Side-chain recognition between a minibinder and a DUF4303 protein

The target is a bacterial DUF4303 domain-containing protein, possibly represented here by a single domain.

Target sequence: MNFEILQQSIEKATKKAFLEIFNAYGSDSIYAFALYSDEGAMTVCPSTNTLKHLDSADQEDLTYYKFEPAEWKYEMQGADQEFNEIGNQLRAELDKNEEDNEWFLQFQKTLYDTCINVLEKLKNENFFKQITGKEIFLTFTVSEYEFENNDIKNIINRLNDNEYNSEYLDWMKTWRN

Starting minibinder, 63 residues: VLEQLLGEMRAIRERYADDPPQRFKELDAALKRYAYDPEIHKDVLALFRALRKEKRAWEKANS

In silico complex, binder last:
């Protein structure tokens, strides 16, 4: 698989997904966007949340709902065809290399790094700020995958140089291990 | 397609009835195999949300 081409596909799909959600629901005040994947490296998915939706969340668990992309209103929404095609390409590559665990671990790591690089590139280009007029929370997560705490801090620090950074890092201090 | 996914999920729940962490991992993997399926995408989303609620409740009860 050519990851330079994959990165371009993910970037194009990400921009399309964010613009679709902004054009439809931007009046609800988008504060957060993420890409997320799975432990099997079979998917790349967008997720977007708004302050309107966050206001309806369980207030006793607000920080979780604020920062967990799988709970966000527009989970797996936007550029559906493009992310479906990306997923098809990932699964086809996985099928070609079935039972090679060393290859899989490198493929998985490279995919996750690619998603983070896309988000960082778009952040550095002010893509989200130019559209929304404000800094938004950006993250990358993987369902059922335990990043080391230092890796999580690195992702949050790379993607956020704003008040969400300190808020997320403070939340991490409440996590029990 | 949906019936096949639901059957896979039932089998996982039976196989890992006594291992909630592994059950959540296996259910997540099963749902991800069907992510963006053009016939059932909306159903897959609903199932992901239900699974996330179940896992969150378990985490709170066991933390």
């Amino acid at each position: 698989m050519n990851f330079e081409i994959l990165q371009q596909s993910i970037e194009k799909a990400t921009k399309k997904a964010f613009l679709e959600i902004f054009n439809a629901y931007g009046s609800d005040s988008i504060y957060a966007f993420a890409l997320y994947s799975d432990e099997g490296a079979m998917t790349v998915c967008p997720s977007t949340n708004t302050l309107k939706h966050l206001d309806s969340a369980d207030q006793e668990d607000l920080t979780y709902y604020k920062f967990e992309p799988a709970e966000w209103k527009y989970e797996m929404q936007g550029a559906d065809q493009e992310f479906n095609e990306i997923g098809n390409q990932l699964r086809a590559e996985l099928d070609k290399n079935e039972e090679d665990n060393e290859w899989f671990l490198q493929f998985q790591k490279t995919l996750y790094d690619t998603c983070i690089n896309v988000l960082e590139k778009l952040k550095n280009e002010n893509f989200f700020k130019q559209i929304t007029g404000k800094e938004i929370f950006l993250t990358f997560t993987v369902s059922e995958y335990e990043f080391e705490n230092n890796d999580i801090k690195n992702i949050i620090n790379r993607l956020n140089d704003n008040e969400y950074n300190s808020e997320y890092l403070d939340w991490m201090k409440t996590w029990r291990n | 397609v949906l019936e096949q996914l639901l059957g896979e999920m039932r089998a996982i729940r039976e196989r890992y009835a006594d291992d909630p962490p592994q059950r959540f991992k296996e259910l997540d993997a099963a749902l991800k195999r069907y992510a963006y399926d053009p016939e059932i995408h909306k159903d897959v989303l609903a199932l992901f949300r239900a699974l996330r609620k179940e896992k969150r409740a378990w985490e709170k009860a066991n933390s």

The target's site combines nonpolar side chains, including Cys45, Pro46, Met76 and Phe83, with strand residues Tyr36, Asp38, Thr43 and Ser143. Further acidic groups come from Asp61, Glu71, Glu75, Asp80 and Glu144. The binder meets this surface with its second and third helices and the loop between them.

All structures and binding changes here are computed predictions, not measurements. Each mutant is compared with its parent, the best design so far, and a swap is carried forward only if it improves on that parent.

Mutant 1. The binder with histidine in place of Phe24 is predicted to grip the target about as tightly as the parent. Either ring on helix 2 only grazes target Glu144, which may be why the added polarity matters little. Phe24 stays.

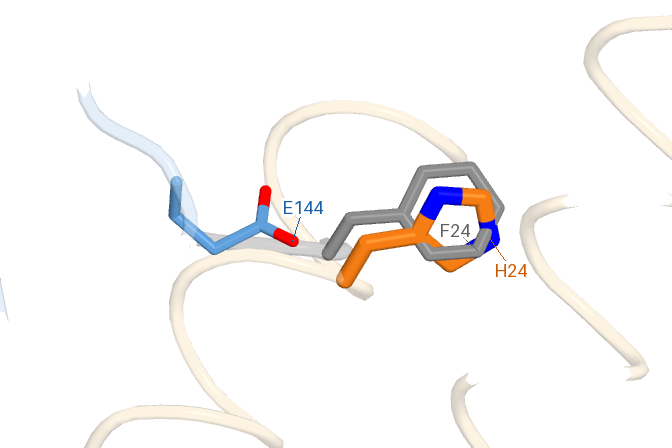
Histidine (orange) in place of binder Phe24 (gray), with target Glu144 (blue). These views use one predicted model apiece and draw its polar contacts as dashes; the text counts only contacts that most of the models share.

Mutant 2. For glutamine in place of Arg52, predicted binding is far lower. From helix 3, the arginine forms a salt bridge with target Glu71, hydrogen-bonds to Tyr64 and rests against Ala70. Glutamine is shorter and neutral, so lost reach and charge are plausible causes, though the mutant cannot be placed reliably on the target. Arg52 stays.

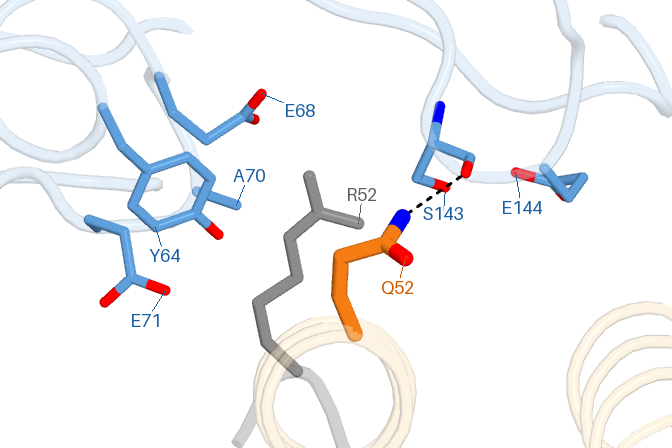
Glutamine in place of binder Arg52, with target Tyr64, Ala70 and Glu71.

Mutant 3. Incorporating arginine in place of binder Tyr36 is expected to reduce affinity sharply. This loop tyrosine lies against target Met76, Asp80, Phe83 and Asn84. The mutant has no dependable modelled position, but a flexible, charged chain is probably a poor substitute for a ring on this partly nonpolar patch. The swap is dropped.

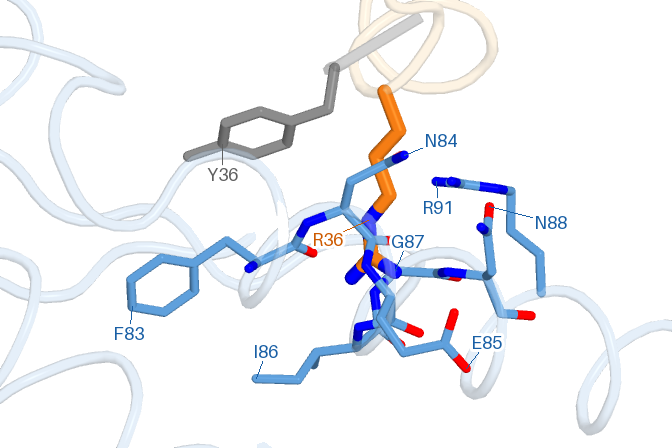
Arginine in place of binder Tyr36, overlaid on the parent's pose, with target Phe83, Asn84, Asn88 and Arg91.

Mutant 4. Modelled binding with glutamate in place of Lys32 is much weaker. The helix 2 lysine lies against target Asp38 and Thr43 and hydrogen-bonds to Ser143. Glutamate hydrogen-bonds to both Thr43 and Ser143, but repulsion from Asp38 probably outweighs that gain. Binder Asp28 also loses its bond to target Ser143, and the swap is dropped.

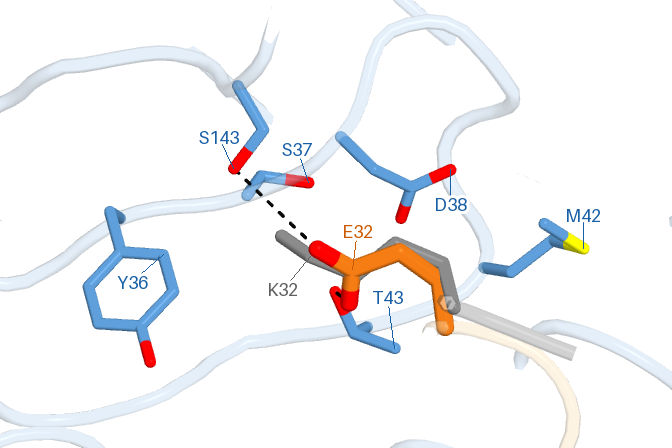
Glutamate in place of binder Lys32, with target Asp38, Thr43 and Ser143.

Mutant 5. The binder with phenylalanine in place of its Tyr36 is predicted to grip the target more tightly. The ring retains its contacts with target Met76, Asp80, Phe83 and Asn84 and now reaches Cys45 and Pro46. Removing the hydroxyl seems to let it settle among these nonpolar residues. Although binder Lys60 loses its salt bridge to target Asp61, this mutant becomes the parent.

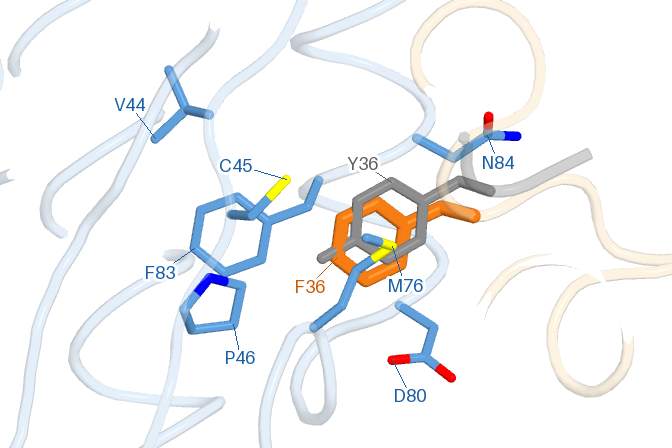
Phenylalanine in place of binder Tyr36, with target Cys45, Pro46, Met76 and Phe83.

Mutant 6. For lysine in place of Leu45, computed binding is higher. On helix 3, leucine touches target Glu75, Met76 and Gln77. Lysine still lies against Met76 and adds a hydrogen bond to Gln77, suggesting that a hydrocarbon stem with a polar tip suits this spot. New contacts from binder Phe48 to target Ala70 and Glu75 may also help. Lys45 is carried forward.

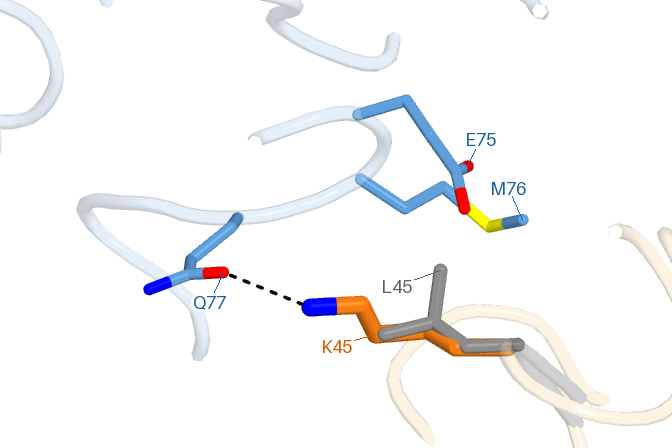
Lysine in place of binder Leu45, with target Glu75, Met76 and Gln77.

Mutant 7. Incorporating phenylalanine in place of His41 is predicted to reduce affinity greatly. The helix 3 histidine touches target Met76 and hydrogen-bonds to its backbone. Phenylalanine touches Met76 and Asp80 but cannot make that bond, a likely source of the penalty. Binder Phe36 and Phe48 also lose contact with target Pro46 and Met76, respectively. His41 stays.

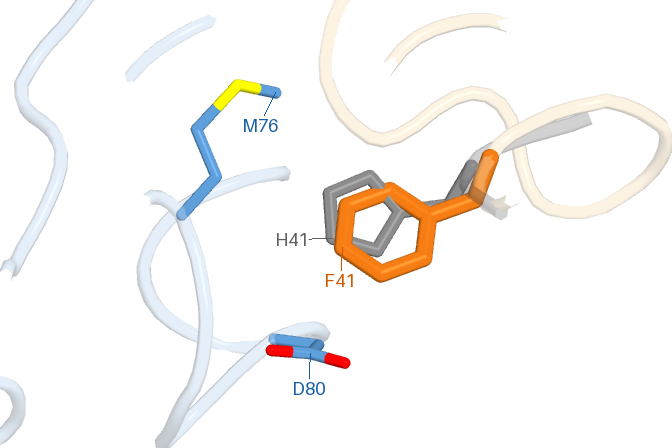
Phenylalanine in place of binder His41, with target Met76 and Asp80.

Mutant 8. Predicted binding with serine in place of Ala29 is about the same. Both small side chains on helix 2 scarcely reach target Met42, so the hydroxyl appears to have little to engage. Ala29 stays.

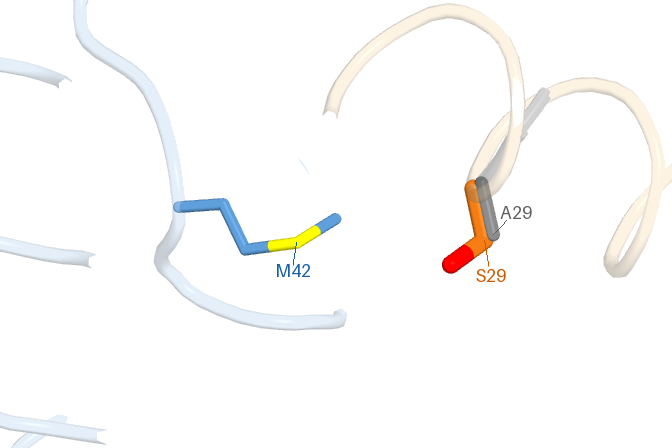
Serine in place of binder Ala29, with target Met42.

Mutant 9. The binder with glutamate in place of Arg49 is expected to hold the target about as tightly as the parent. The helix 3 arginine forms a salt bridge with target Glu75 and hydrogen-bonds to the Lys73 backbone, whereas glutamate finds no lasting partner. A backbone hydrogen bond appears between binder Ser63 and target Arg176, but the contacts do not clearly explain the tolerance. Arg49 stays.

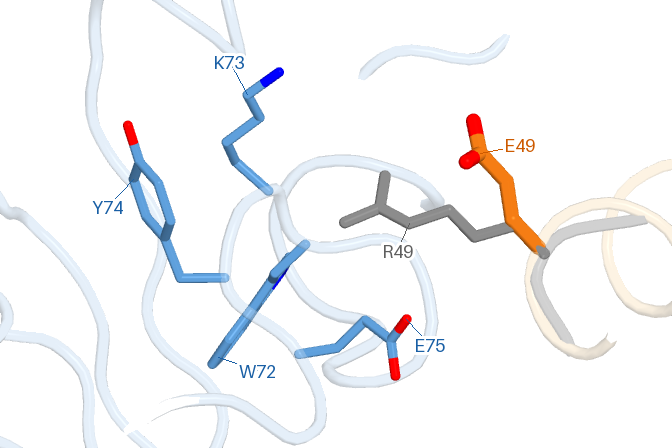
Glutamate in place of binder Arg49, with target Lys73 and Glu75.

Mutant 10. For isoleucine in place of Ala35, modelled binding is much lower. The loop alanine merely brushes target Thr43, Met76, Asn84 and Arg91. Isoleucine presses against Cys45 and Met76, while binder Phe36 loses target Pro46 and binder Arg52 loses its hydrogen bond to target Tyr64. The branched chain may crowd the interface out of its preferred fit. Ala35 stays.

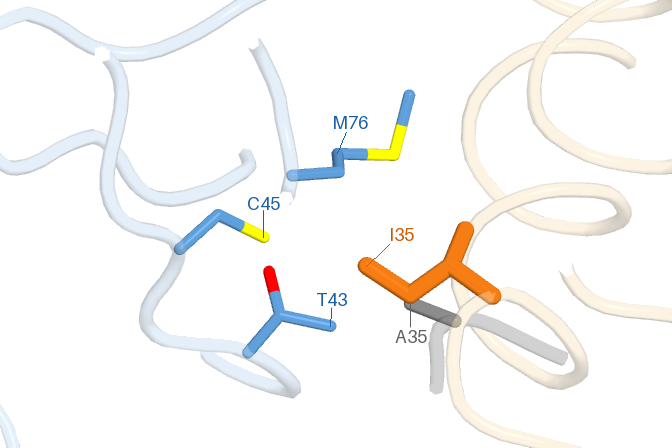
Isoleucine in place of binder Ala35, with target Thr43, Cys45 and Met76.

Mutant 11. Incorporating tyrosine in place of Lys32 is predicted to boost affinity. Tyrosine gives up lysine's hydrogen bond to target Ser143, but lies across Asp38, Thr43 and Ser143 and reaches the target's own Tyr36. A broad, uncharged ring plausibly covers this strand surface better, without the repulsion glutamate would bring. Binder Ala35 also gains contact with target Met76, and binder Lys45 bonds to the backbone of target Glu75. Tyr32 is carried forward.

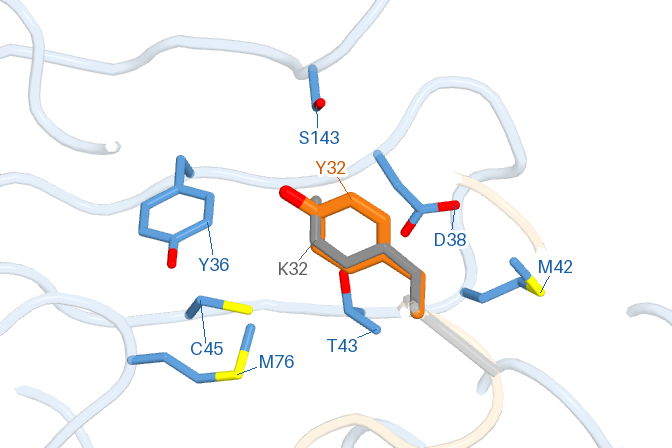
Tyrosine in place of binder Lys32, with target Tyr36, Asp38, Thr43 and Ser143.

Mutant 12. Computed binding with tyrosine in place of Arg52 is far weaker. In this parent, the arginine hydrogen-bonds to the backbone of target Ala70 and pairs with Glu75. The mutant's placement is too uncertain to assign contacts. Taken with the glutamine result, this suggests a need for a long, positive side chain. Arg52 stays.

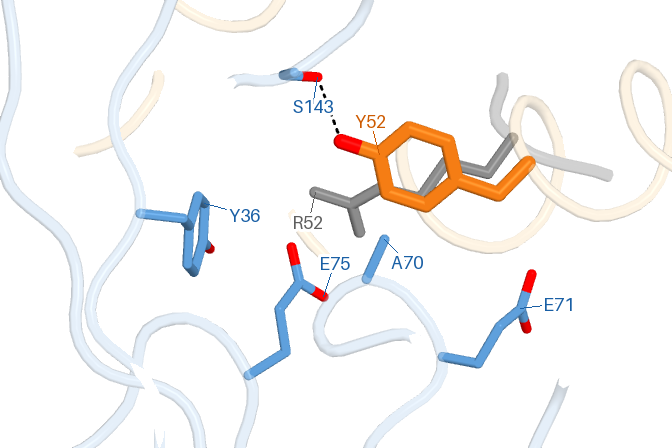
Tyrosine in place of binder Arg52, with target Ala70, Glu71 and Glu75.

Mutant 13. The binder with glutamate in place of Asp37 is predicted to grip about as tightly as the parent. The swap lengthens this loop residue without changing its charge, and either acid only skims target Asn84. Asp37 stays.

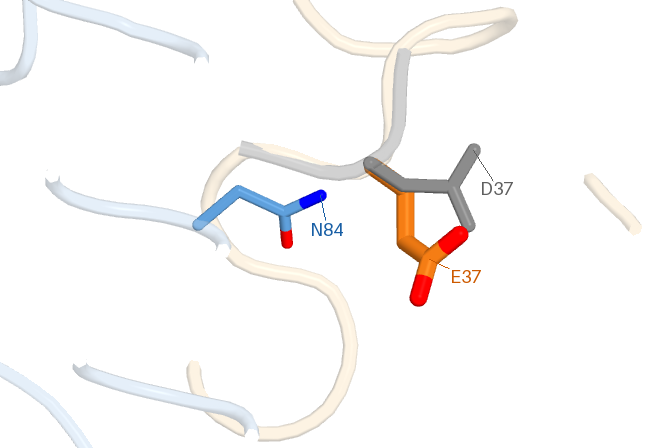
Glutamate in place of binder Asp37, with target Asn84.

Mutant 14. For glutamate in place of Arg33, expected binding is roughly steady. Both side chains lean from helix 2 onto target Met42, a contact that probably depends more on their hydrocarbon stems than on charge. Arg33 stays.

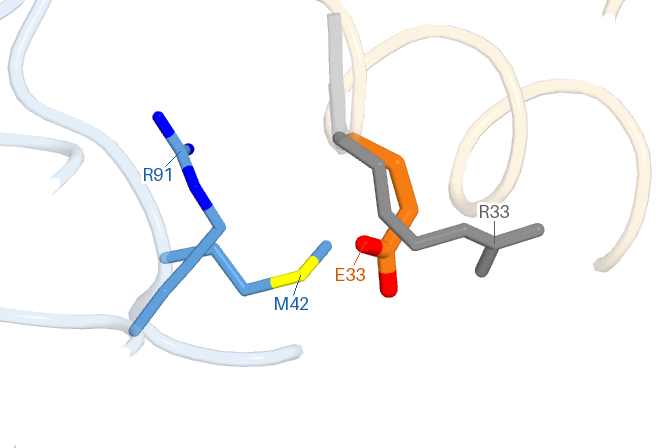
Glutamate in place of binder Arg33, with target Met42 and Arg91.

Mutant 15. Incorporating arginine in place of Phe36 is predicted to reduce affinity. Arginine touches target Thr43 and Phe83 and hydrogen-bonds to Asn84 and the Asp80 backbone, but lacks the ring's contacts with Cys45, Pro46 and Met76. The new polar bonds apparently do not repay the lost nonpolar packing. Phe36 stays.

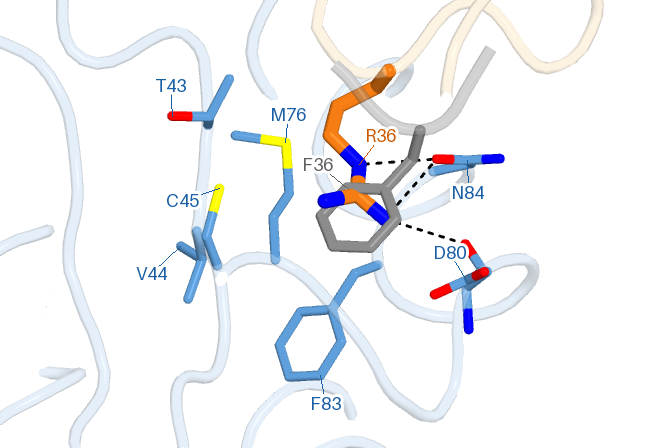
Arginine in place of binder Phe36, with target Thr43, Met76, Asp80, Phe83 and Asn84.

Mutant 16. Modelled binding with lysine in place of Phe36 is much weaker. The ring's packing disappears, leaving only glancing contact with target Asn84, Asn88 and Arg91. As in the previous mutant, binder Lys45 loses its bond to target Gln77. The new lysine also lacks arginine's hydrogen bonds, which may explain the larger drop from the same parent. Phe36 stays.

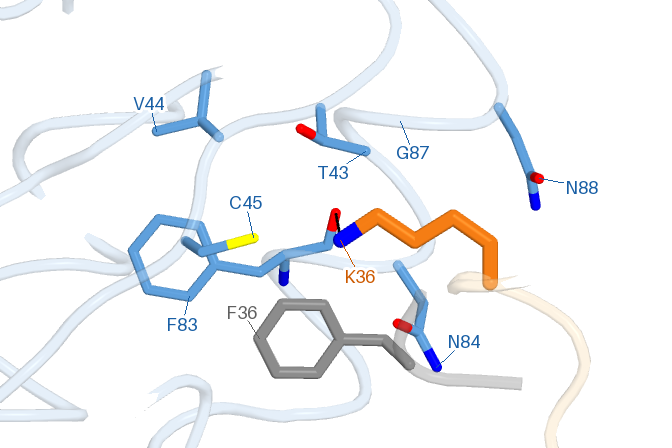
Lysine in place of binder Phe36, with target Cys45, Phe83, Asn84 and Asn88.

The best design is mutant 11, with tyrosine in place of Lys32, phenylalanine in place of Tyr36 and lysine in place of Leu45. Its predicted binding is far stronger than that of the starting binder, and its interface is modelled with confidence.

Final sequence: VLEQLLGEMRAIRERYADDPPQRFKELDAALYRYAFDPEIHKDVKALFRALRKEKRAWEKANS

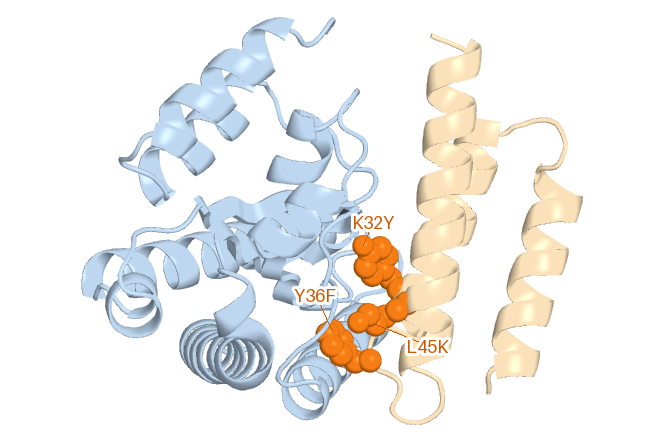
The final complex, with the target in pale blue, the binder in pale orange and the swapped side chains Tyr32, Phe36 and Lys45 as orange spheres.

The predictions favor a binder with aromatic rings at positions 32 and 36: tyrosine across the target's strands, and phenylalanine against target Cys45, Pro46, Met76 and Phe83. Along helix 3, they favor side chains that combine packing with polar bonds. Binder His41 meets the backbone of target Met76, binder Lys45 spans target Glu75 to Gln77, and binder Arg52 reaches target Ala70 and a nearby glutamate. Position 35 appears best kept small.

The predictions disfavor a positive side chain at binder position 36, an acid at 32, branched bulk at 35, a ring unable to hydrogen-bond at 41, and neutral replacements at 52. Positions 24, 29, 33, 37 and 49 each tolerate the one swap tried, with no clear gain in predicted binding.